Substitutions in a minibinder against a bacterial SCP orthologue domain-containing protein

The target, a protein from Actinomycetota, had this sequence: MPARRRTDPEAGREALARWKADPASSGRTTTATAVRATLEELAERAPGHSVEVRVAPHGVVQCVEGPRHTRGTPPNVVETDAATWLSLAIGDLSWDDAVSAGRVRASGSRADLSALLPIVPASSLSSTL

The 72-residue binder started as: SNYEYDEEEIQRDMEEFLKGERKDAKENGFSEEEFRKIFKLDEKGKTTYDSFEKGWFKMFALILEARKKNNQ

In silico complex, binder last:
């Protein structure tokens, strides 16, 4: 089976670099591309079905190894907006700060992404490769 | 290659995302009428990206407050 990725990883990294350089000027297509690429990367690095990550309005992934959600138990869900997600993904915002500031809604006992962040550290987006 | 999503794809994904948001709003005690007003949904259940964004932040905050109240 081919990988379930919808976004070319190189295109995703380019969109993320453009977003980081000027978030306020990034159009919604660049933002959507960056969000989906980073969510797909998360799901690839931490495959599983125990946590759902929702980034409004662009994407939803399942991730993290562990018990599958069973009917009648609360799901493990993380929900946030695109700018907050991308800031977390590049390491410009810590998970704990995002939760404390009410920028992320995390519900369920396993809905903690701190060990998996950043996805693409900001230093890896520099032109000094 | 065409690496960026176009506006139509974003609109479709937004409409799909709204299904989960509607369920979450209902589970947290918000009526369909309140949901429709917050997201500025038309007769077909559609909204603009800008209206979705403003509505999402408002609903997000309302749900956080509702959960805090229920945890007292």
């Amino acid at each position: 089976m081919p990988a379930r990725r919808r976004t070319d990883p190189e295109a995703g990294r380019e969109a993320l670099a453009r977003w980081k350089a000027d978030p306020a000027s990034s159009g919604r297509t660049t933002t959507a591309t960056a969000v989906r690429a980073t969510l797909e990367e998360l799901a690839e690095r931490a495959p599983g079905h125990s946590v759902e990550v929702r980034v409004a309005p662009h994407g939803v992934v399942q991730c993290v190894e562990g018990p599958r959600h069973t009917r009648g138990t609360p799901p493990n869900v993380v929900e946030t907006d695109a700018a907050t997600w991308l800031s977390l993904a590049i390491g410009d915002l810590s998970w704990d700060d995002a939760v404390s500031a009410g920028r992320v809604r995390a519900s369920g006992s396993r809905a903690d992404l701190s060990a998996l962040l950043p996805i693409v550290p900001a230093s890896s987006l520099s032109s000094t490769l | 290659s065409n690496y960026e999503y176009d506006e139509e794809e974003i609109q479709r994904d937004m409409e799909e995302f709204l299904k989960g948001e509607r369920k979450d709003a209902k589970e947290n005690g918000f009526s369909e009428e309140e949901f429709r007003k917050i997201f500025k949904l038309d007769e077909k259940g559609k909204t603009t990206y800008d209206s979705f964004e403003k509505g999402w932040f408002k609903m997000f905050a309302l749900i956080l407050e509702a959960r805090k109240k229920n945890n007292q």

The site on the target combined a helical face (Arg28, Thr29, Ala32, Thr33, Arg36), a strand and loop running from Arg54 to Val60, and a polar patch around Glu79, Asp81 and Arg105. The binder met it with an N-terminal loop, helix 1 (including Asp13 and Phe17) and helix 3 (including Tyr49, Phe52 and Trp56).

All structures and outcomes here are a model's predictions, untested by experiment. Each step made substitutions in the baseline, the best binder up to that point, and was compared with it.

Step 1, Tyr5→Ala/Phe17→His, gave a much poorer predicted binder. The loop tyrosine had hydrogen-bonded to target Thr7 and rested against Ala32, Thr33 and Arg36, whereas alanine only grazed Thr29. In helix 1, phenylalanine had covered the target from Arg54 to Pro57, plus Val60 and Glu79. The smaller, polar histidine lost Val55, Val60, Glu79 and a backbone hydrogen bond to Arg54. Either loss of aromatic surface could have been costly.

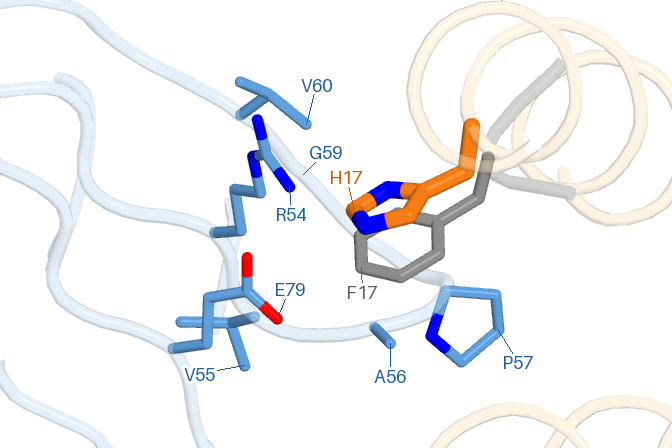
Phe17→His beside target Arg54 to Pro57, Val60 and Glu79, with the old side chain gray, the new one orange and target residues blue. Here and below, any dashes link polar atoms that lie close in one sampled model; the text counts only contacts that most of the models share.

With Trp56→Met/Phe60→Arg/Ile63→Glu, all in helix 3, the modelled interface deteriorated sharply. Tryptophan had spanned target Ala56, Glu79, Thr80 and Asp81 and hydrogen-bonded to Glu79; methionine reached only Ala56. The new arginine and glutamate formed salt bridges with target Glu79 and Arg105, respectively, while binder Glu21 lost its bridge to Arg54. Added charge pairs apparently could not replace broad ring contacts.

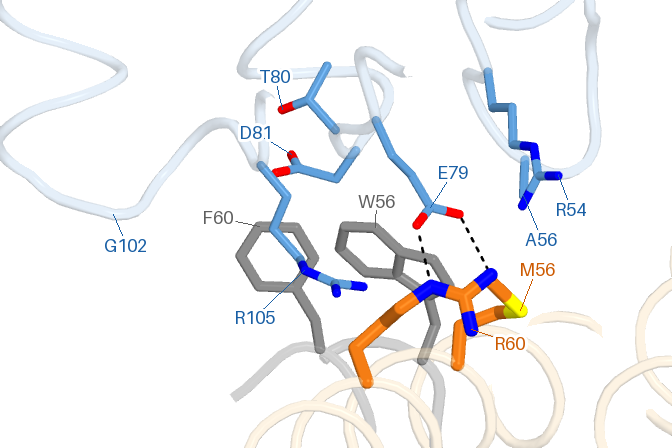
Phe60→Arg and Trp56→Met near target Ala56, Glu79, Asp81 and Arg105.

Asn2→Pro/Phe60→Met/Arg67→Asn, in step 3, produced a better predicted binder. Loop position 2 made no lasting contact before or after. In helix 3, flexible methionine lay against target Glu79 and Arg105, where phenylalanine had covered Arg103 to Arg105. Asparagine made no steady contact but removed a positive charge from beside target Arg105, plausibly easing repulsion. No single substitution could be credited, and all three entered the baseline.

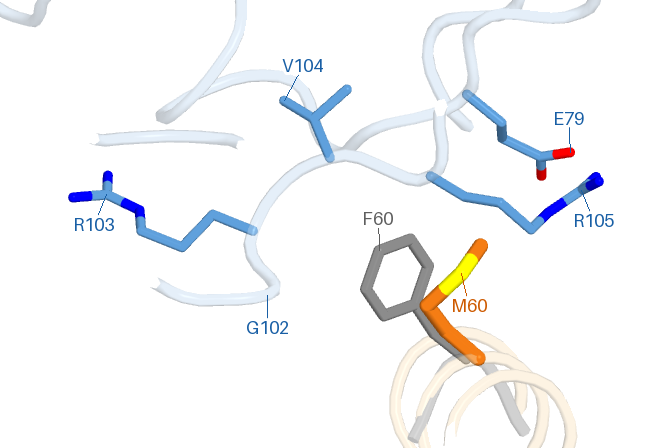
Phe60→Met with target Glu79 and Gly102 to Arg105.

Step 4 tried Phe17→Val/Tyr49→Glu/Leu64→Phe, and the predicted binder was far poorer. The model could not place it reliably, leaving only the old contacts to reason from. Valine probably covered too little of the patch around target Pro57. Glutamate replaced a helix 3 ring that had touched target Arg28 and Pro57 and hydrogen-bonded to His58, and phenylalanine added bulk where leucine had met Gly102 and Arg105.

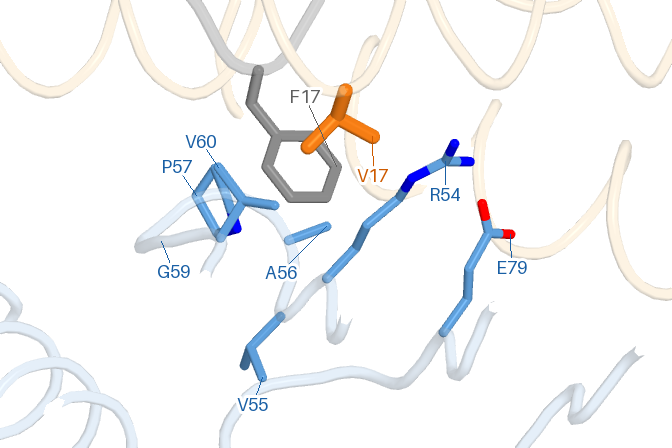
Phe17→Val at target Arg54 to Pro57, Val60 and Glu79.

After Asp6→Glu/Glu9→Arg/Glu21→Lys, the modelled interface deteriorated. Some changes looked attractive: the loop glutamate reached target Thr29 and Arg36, and the helix 1 lysine paired with target Glu79, which the old glutamate had sat uncomfortably near. But lysine gave up the Arg54 salt bridge and approached Arg105, while the new arginine crowded Arg36. These like charges may have outweighed the gains. Binder Phe17 also lost touch with target Glu79, and Trp56 lost its hydrogen bond there.

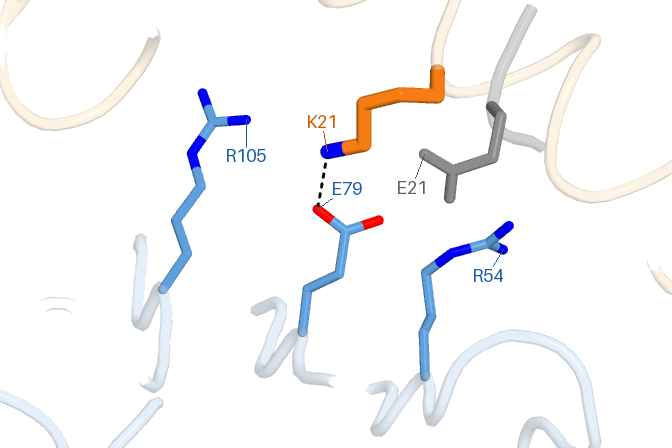
Glu21→Lys among target Arg54, Glu79 and Arg105.

Step 6, Glu7→Asp/Asp13→Glu/Asp24→Leu, yielded a much poorer predicted binder, with no dependable docking arrangement. These helix 1 acids had formed salt bridges with target Arg28, Arg36 and Arg105, respectively. Leucine could not pair with arginine, and the other substitutions kept the charge but altered its reach, which may have mattered too.

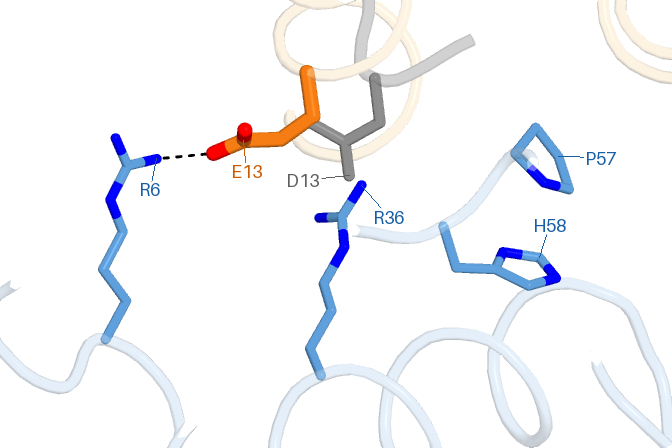
Asp13→Glu near target Arg6, Arg36, Pro57 and His58.

Asp6→Phe/Phe52→Leu made the modelled interface deteriorate severely, and the binder's placement became uncertain. The loop aspartate had no regular partner, whereas the helix 3 phenylalanine had rested on target Ala56 and Pro57. Leucine may have fitted that nonpolar surface less well than a flat ring, although the new hydrophobic group in the loop could also have been responsible.

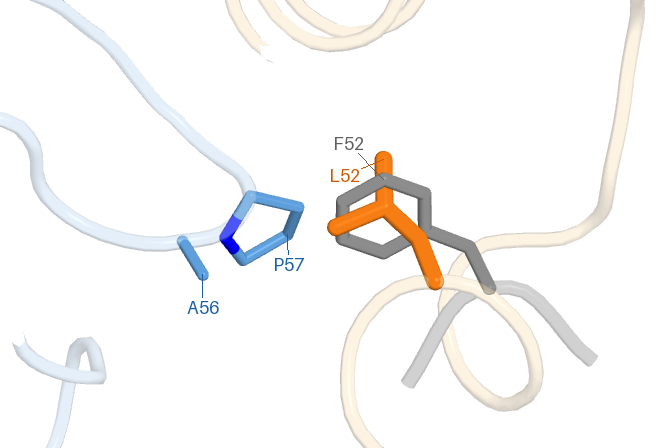
Phe52→Leu beside target Ala56 and Pro57.

In step 8, Tyr3→His/Glu21→Asp/Phe57→Ile led to a far poorer predicted binder. Histidine brushed target Arg5 and Thr29 from a previously uninvolved loop position. Aspartate, shorter than glutamate, only skimmed target Arg54 and lost the salt bridge. Isoleucine kept the helix 3 contact with target Asp81, but binder Phe17 lost its contact with Glu79 and Trp56 its hydrogen bond, suggesting a shift in the central packing.

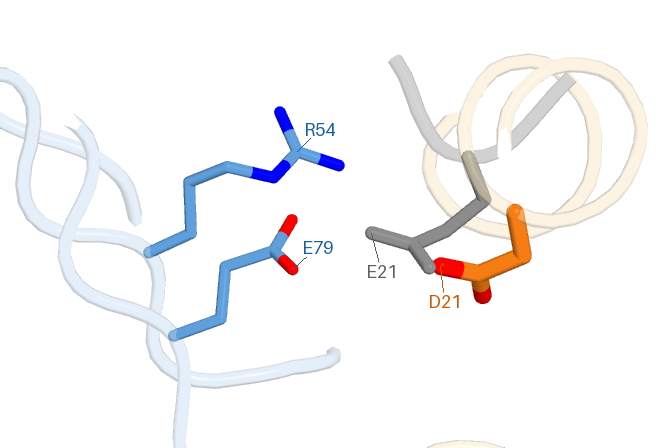
Glu21→Asp with target Arg54 and Glu79.

The modelled interface deteriorated under Tyr5→Ile/Phe57→Gln/Leu64→Val. In this baseline the loop tyrosine touched only target Ala32; isoleucine added Thr33 and Arg36, and binder Glu4 picked up Arg18 and Thr30. In helix 3, however, glutamine left target Asp81, and the shorter valine kept Arg105 but missed Gly102. Binder Phe17 also lost target Glu79. The loop's gains seemingly did not offset these losses.

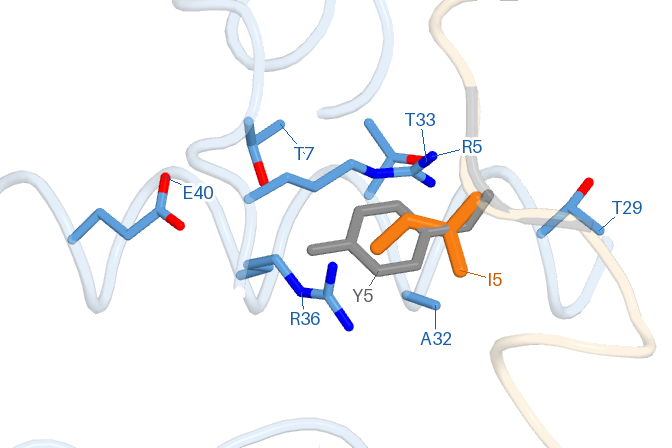
Tyr5→Ile near target Thr29, Ala32, Thr33 and Arg36.

Step 10 introduced Phe17→Asn/Tyr49→Phe/Phe57→Pro and gave a poorer predicted binder. Asparagine hydrogen-bonded to the backbone of target Pro57 and still touched Arg54, but abandoned the rest of the phenylalanine's patch. Removing the hydroxyl at binder position 49 preserved packing with target Arg28, Pro57 and His58 but cost the His58 hydrogen bond. The new proline lost target Asp81 and may have strained helix 3. Fresh contacts from binder Tyr3 and Glu27 evidently did not compensate.

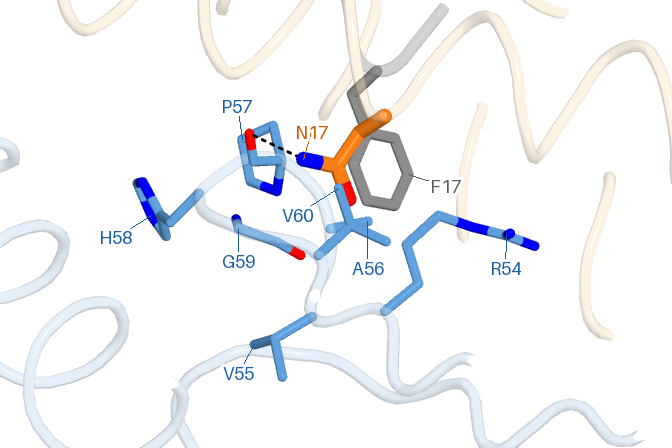
Phe17→Asn against the target stretch from Arg54 to Val60.

Tyr5→Lys/Asp13→Glu/Leu64→Phe resulted in a much poorer predicted binder that the model could not position with confidence. Lysine replaced a ring touching target Ala32 with a positive charge in the neighbourhood of Arg36, the partner of binder Asp13. The other two substitutions had each appeared in an earlier variant with uncertain placement, making them suspect without isolating either.

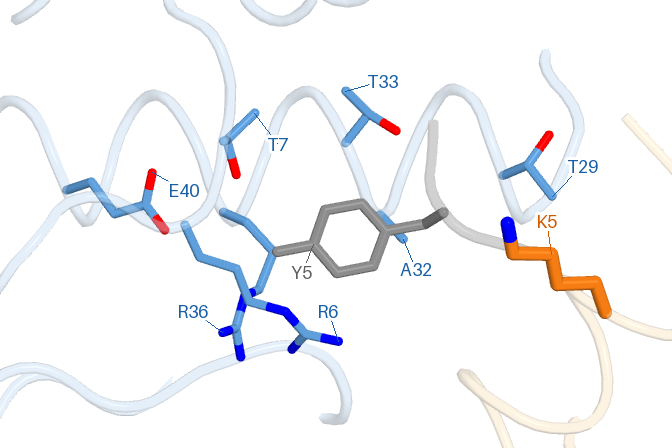
Tyr5→Lys, superimposed on the earlier design's pose, near target Thr7, Ala32, Thr33 and Arg36.

With Tyr3→Phe/Phe57→Leu in step 12, the modelled interface deteriorated greatly. Neither ring at loop position 3 held a steady contact, and leucine still touched target Asp81. As in step 8, which altered the same positions, binder Phe17 lost target Glu79 and Trp56 lost its hydrogen bond. That hinted at an indirect effect, but the contacts did not account for its size.

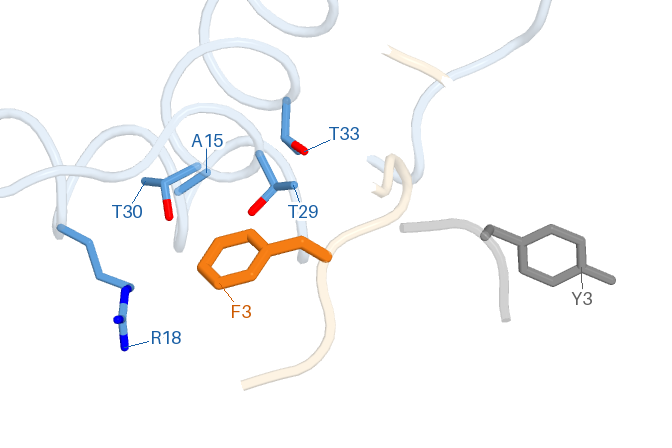
Tyr3→Phe near target Ala15, Arg18, Thr29 and Thr33, with the old binder overlaid on the new pose.

Glu4→Gln/Glu9→Leu gave a far poorer predicted binder. Neither glutamate had a persistent partner in this baseline; afterwards, the loop glutamine just reached target Thr33 and the helix 1 leucine stayed uninvolved. Direct contacts offered no explanation, though removing negative charge near an arginine-rich surface may have weakened longer-range attraction.

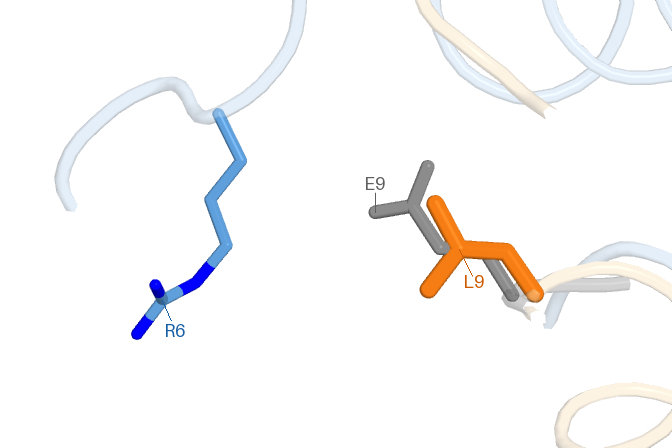
Glu9→Leu and target Arg6.

Step 14 combined Phe17→Asp/Tyr49→Glu, and the modelled interface deteriorated heavily, leaving no trustworthy bound arrangement. Both rings had lain against target Pro57. Carboxylates are costly to strip of water and probably suited this nonpolar spot badly, despite the arginines nearby.

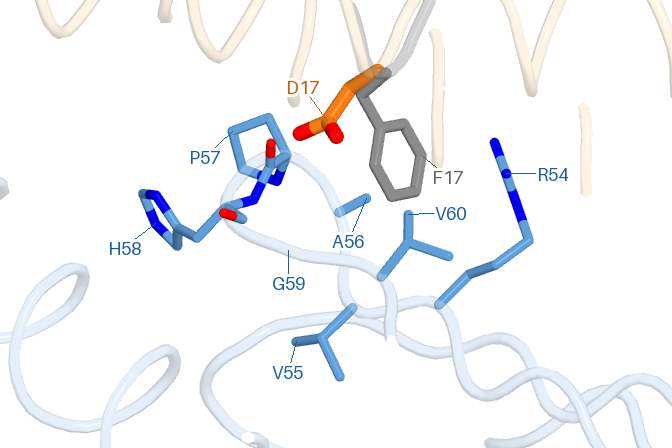
Phe17→Asp, overlaid on the earlier design's pose, beside target Arg54 to Val60.

After Asp6→Thr/Gly20→Leu, the modelled interface improved. The direct contacts were light: threonine grazed target Thr29, and leucine brushed Val60 as well as Arg54, which glycine had already skimmed. Elsewhere, binder Glu4 gained a salt bridge to target Arg18 and hydrogen bonds to Arg5 and Thr29, while binder Glu21 lost its Arg54 bridge. Leucine may have steadied helix 1, since it favors helices more than glycine does, and threonine may have helped seat the loop. Both were carried into the baseline.

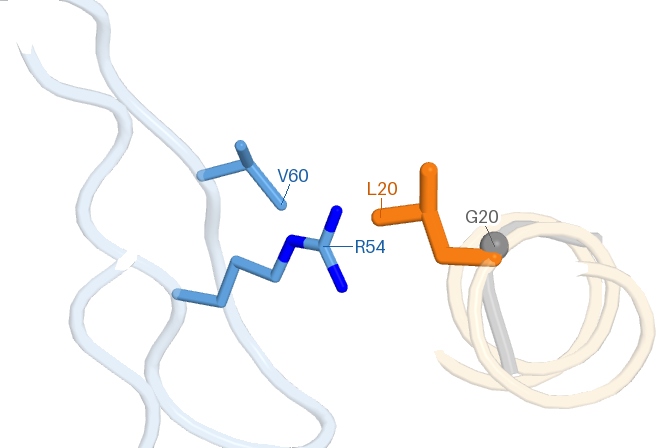
Gly20→Leu next to target Arg54 and Val60.

Glu9→Trp/Arg12→Val/Asp13→Arg, all in helix 1, made a much poorer predicted binder. Glu9 had by now formed a salt bridge with target Arg5; tryptophan leaned on Arg36 instead. Reversing the charge at position 13 removed the bridge to target Arg36 and left only a faint contact with Pro57. Position 12 stayed out of contact. Binder Glu4 also lost its recent gains, consistent with these acids helping to anchor the loop.

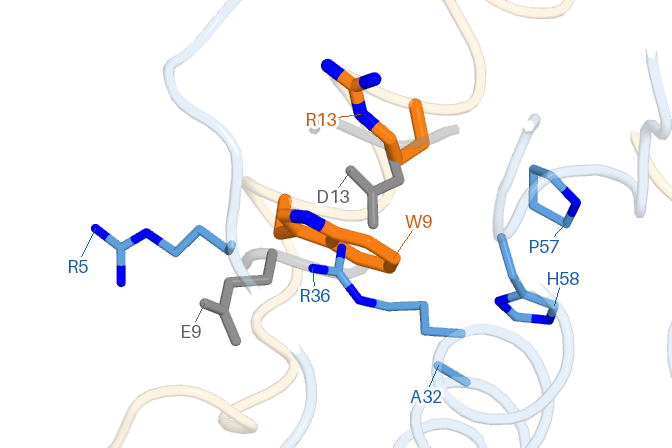
Asp13→Arg and Glu9→Trp near target Arg5, Arg36 and Pro57.

Step 17, Glu4→Asn/Glu7→Trp/Tyr49→Gln, caused the modelled interface to deteriorate sharply, and no reliable placement emerged. Glu4 had engaged target Arg5, Arg18, Thr29, Thr30 and Thr33, while Glu7 had paired with Arg28. Neither neutral replacement could form a salt bridge, and glutamine lacked the ring that had covered target Arg28, Pro57 and His58. Any of these might have unseated the binder.

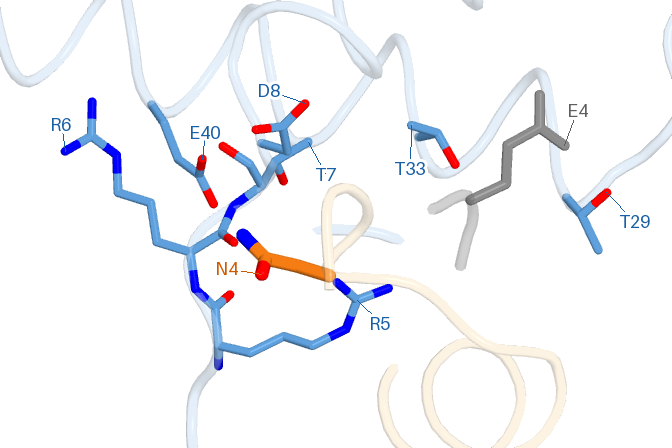
Glu4→Asn, superimposed on the earlier design's pose, near target Arg5, Thr29 and Thr33.

The best design overall came from step 15 and carried Asn2→Pro/Asp6→Thr/Gly20→Leu/Phe60→Met/Arg67→Asn. It was a better predicted binder than the start, with a confidently modelled interface and this sequence: SPYEYTEEEIQRDMEEFLKLERKDAKENGFSEEEFRKIFKLDEKGKTTYDSFEKGWFKMMALILEANKKNNQ

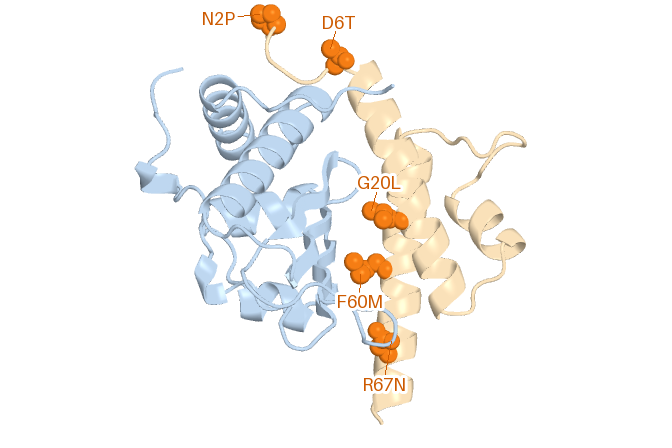
The whole final complex, with the target pale blue, the binder pale orange and side chains that differ from the start as orange spheres.

For this target, the predictions favored a hydrophobic centre bordered by acids, although substitutions always came in groups, so individual preferences remained inferences. Binder Phe17, Tyr49 and Phe52 supplied rings around target Pro57, supported by Ile10 and Met14. Binder Trp56 combined broad packing with a hydrogen bond to target Glu79, and Phe57 covered Asp81. In the loop, binder Tyr5 lay along target Thr33 and Arg36.

Around that centre, the model favored binder Glu4 for target Arg18, Glu7 and Asp50 for Arg28, Glu9 for Arg5, Asp13 for Arg36, and Asp24 for Arg54 and Arg105. It also favored the combinations that placed a small polar residue at binder position 6, leucine at 20, methionine at 60 and a neutral residue at 67, with Leu64 retained. The changes to avoid, by these predictions, were shrinking or charging the central rings, neutralizing or resizing the paired acids, and putting positive charge beside the target's arginines.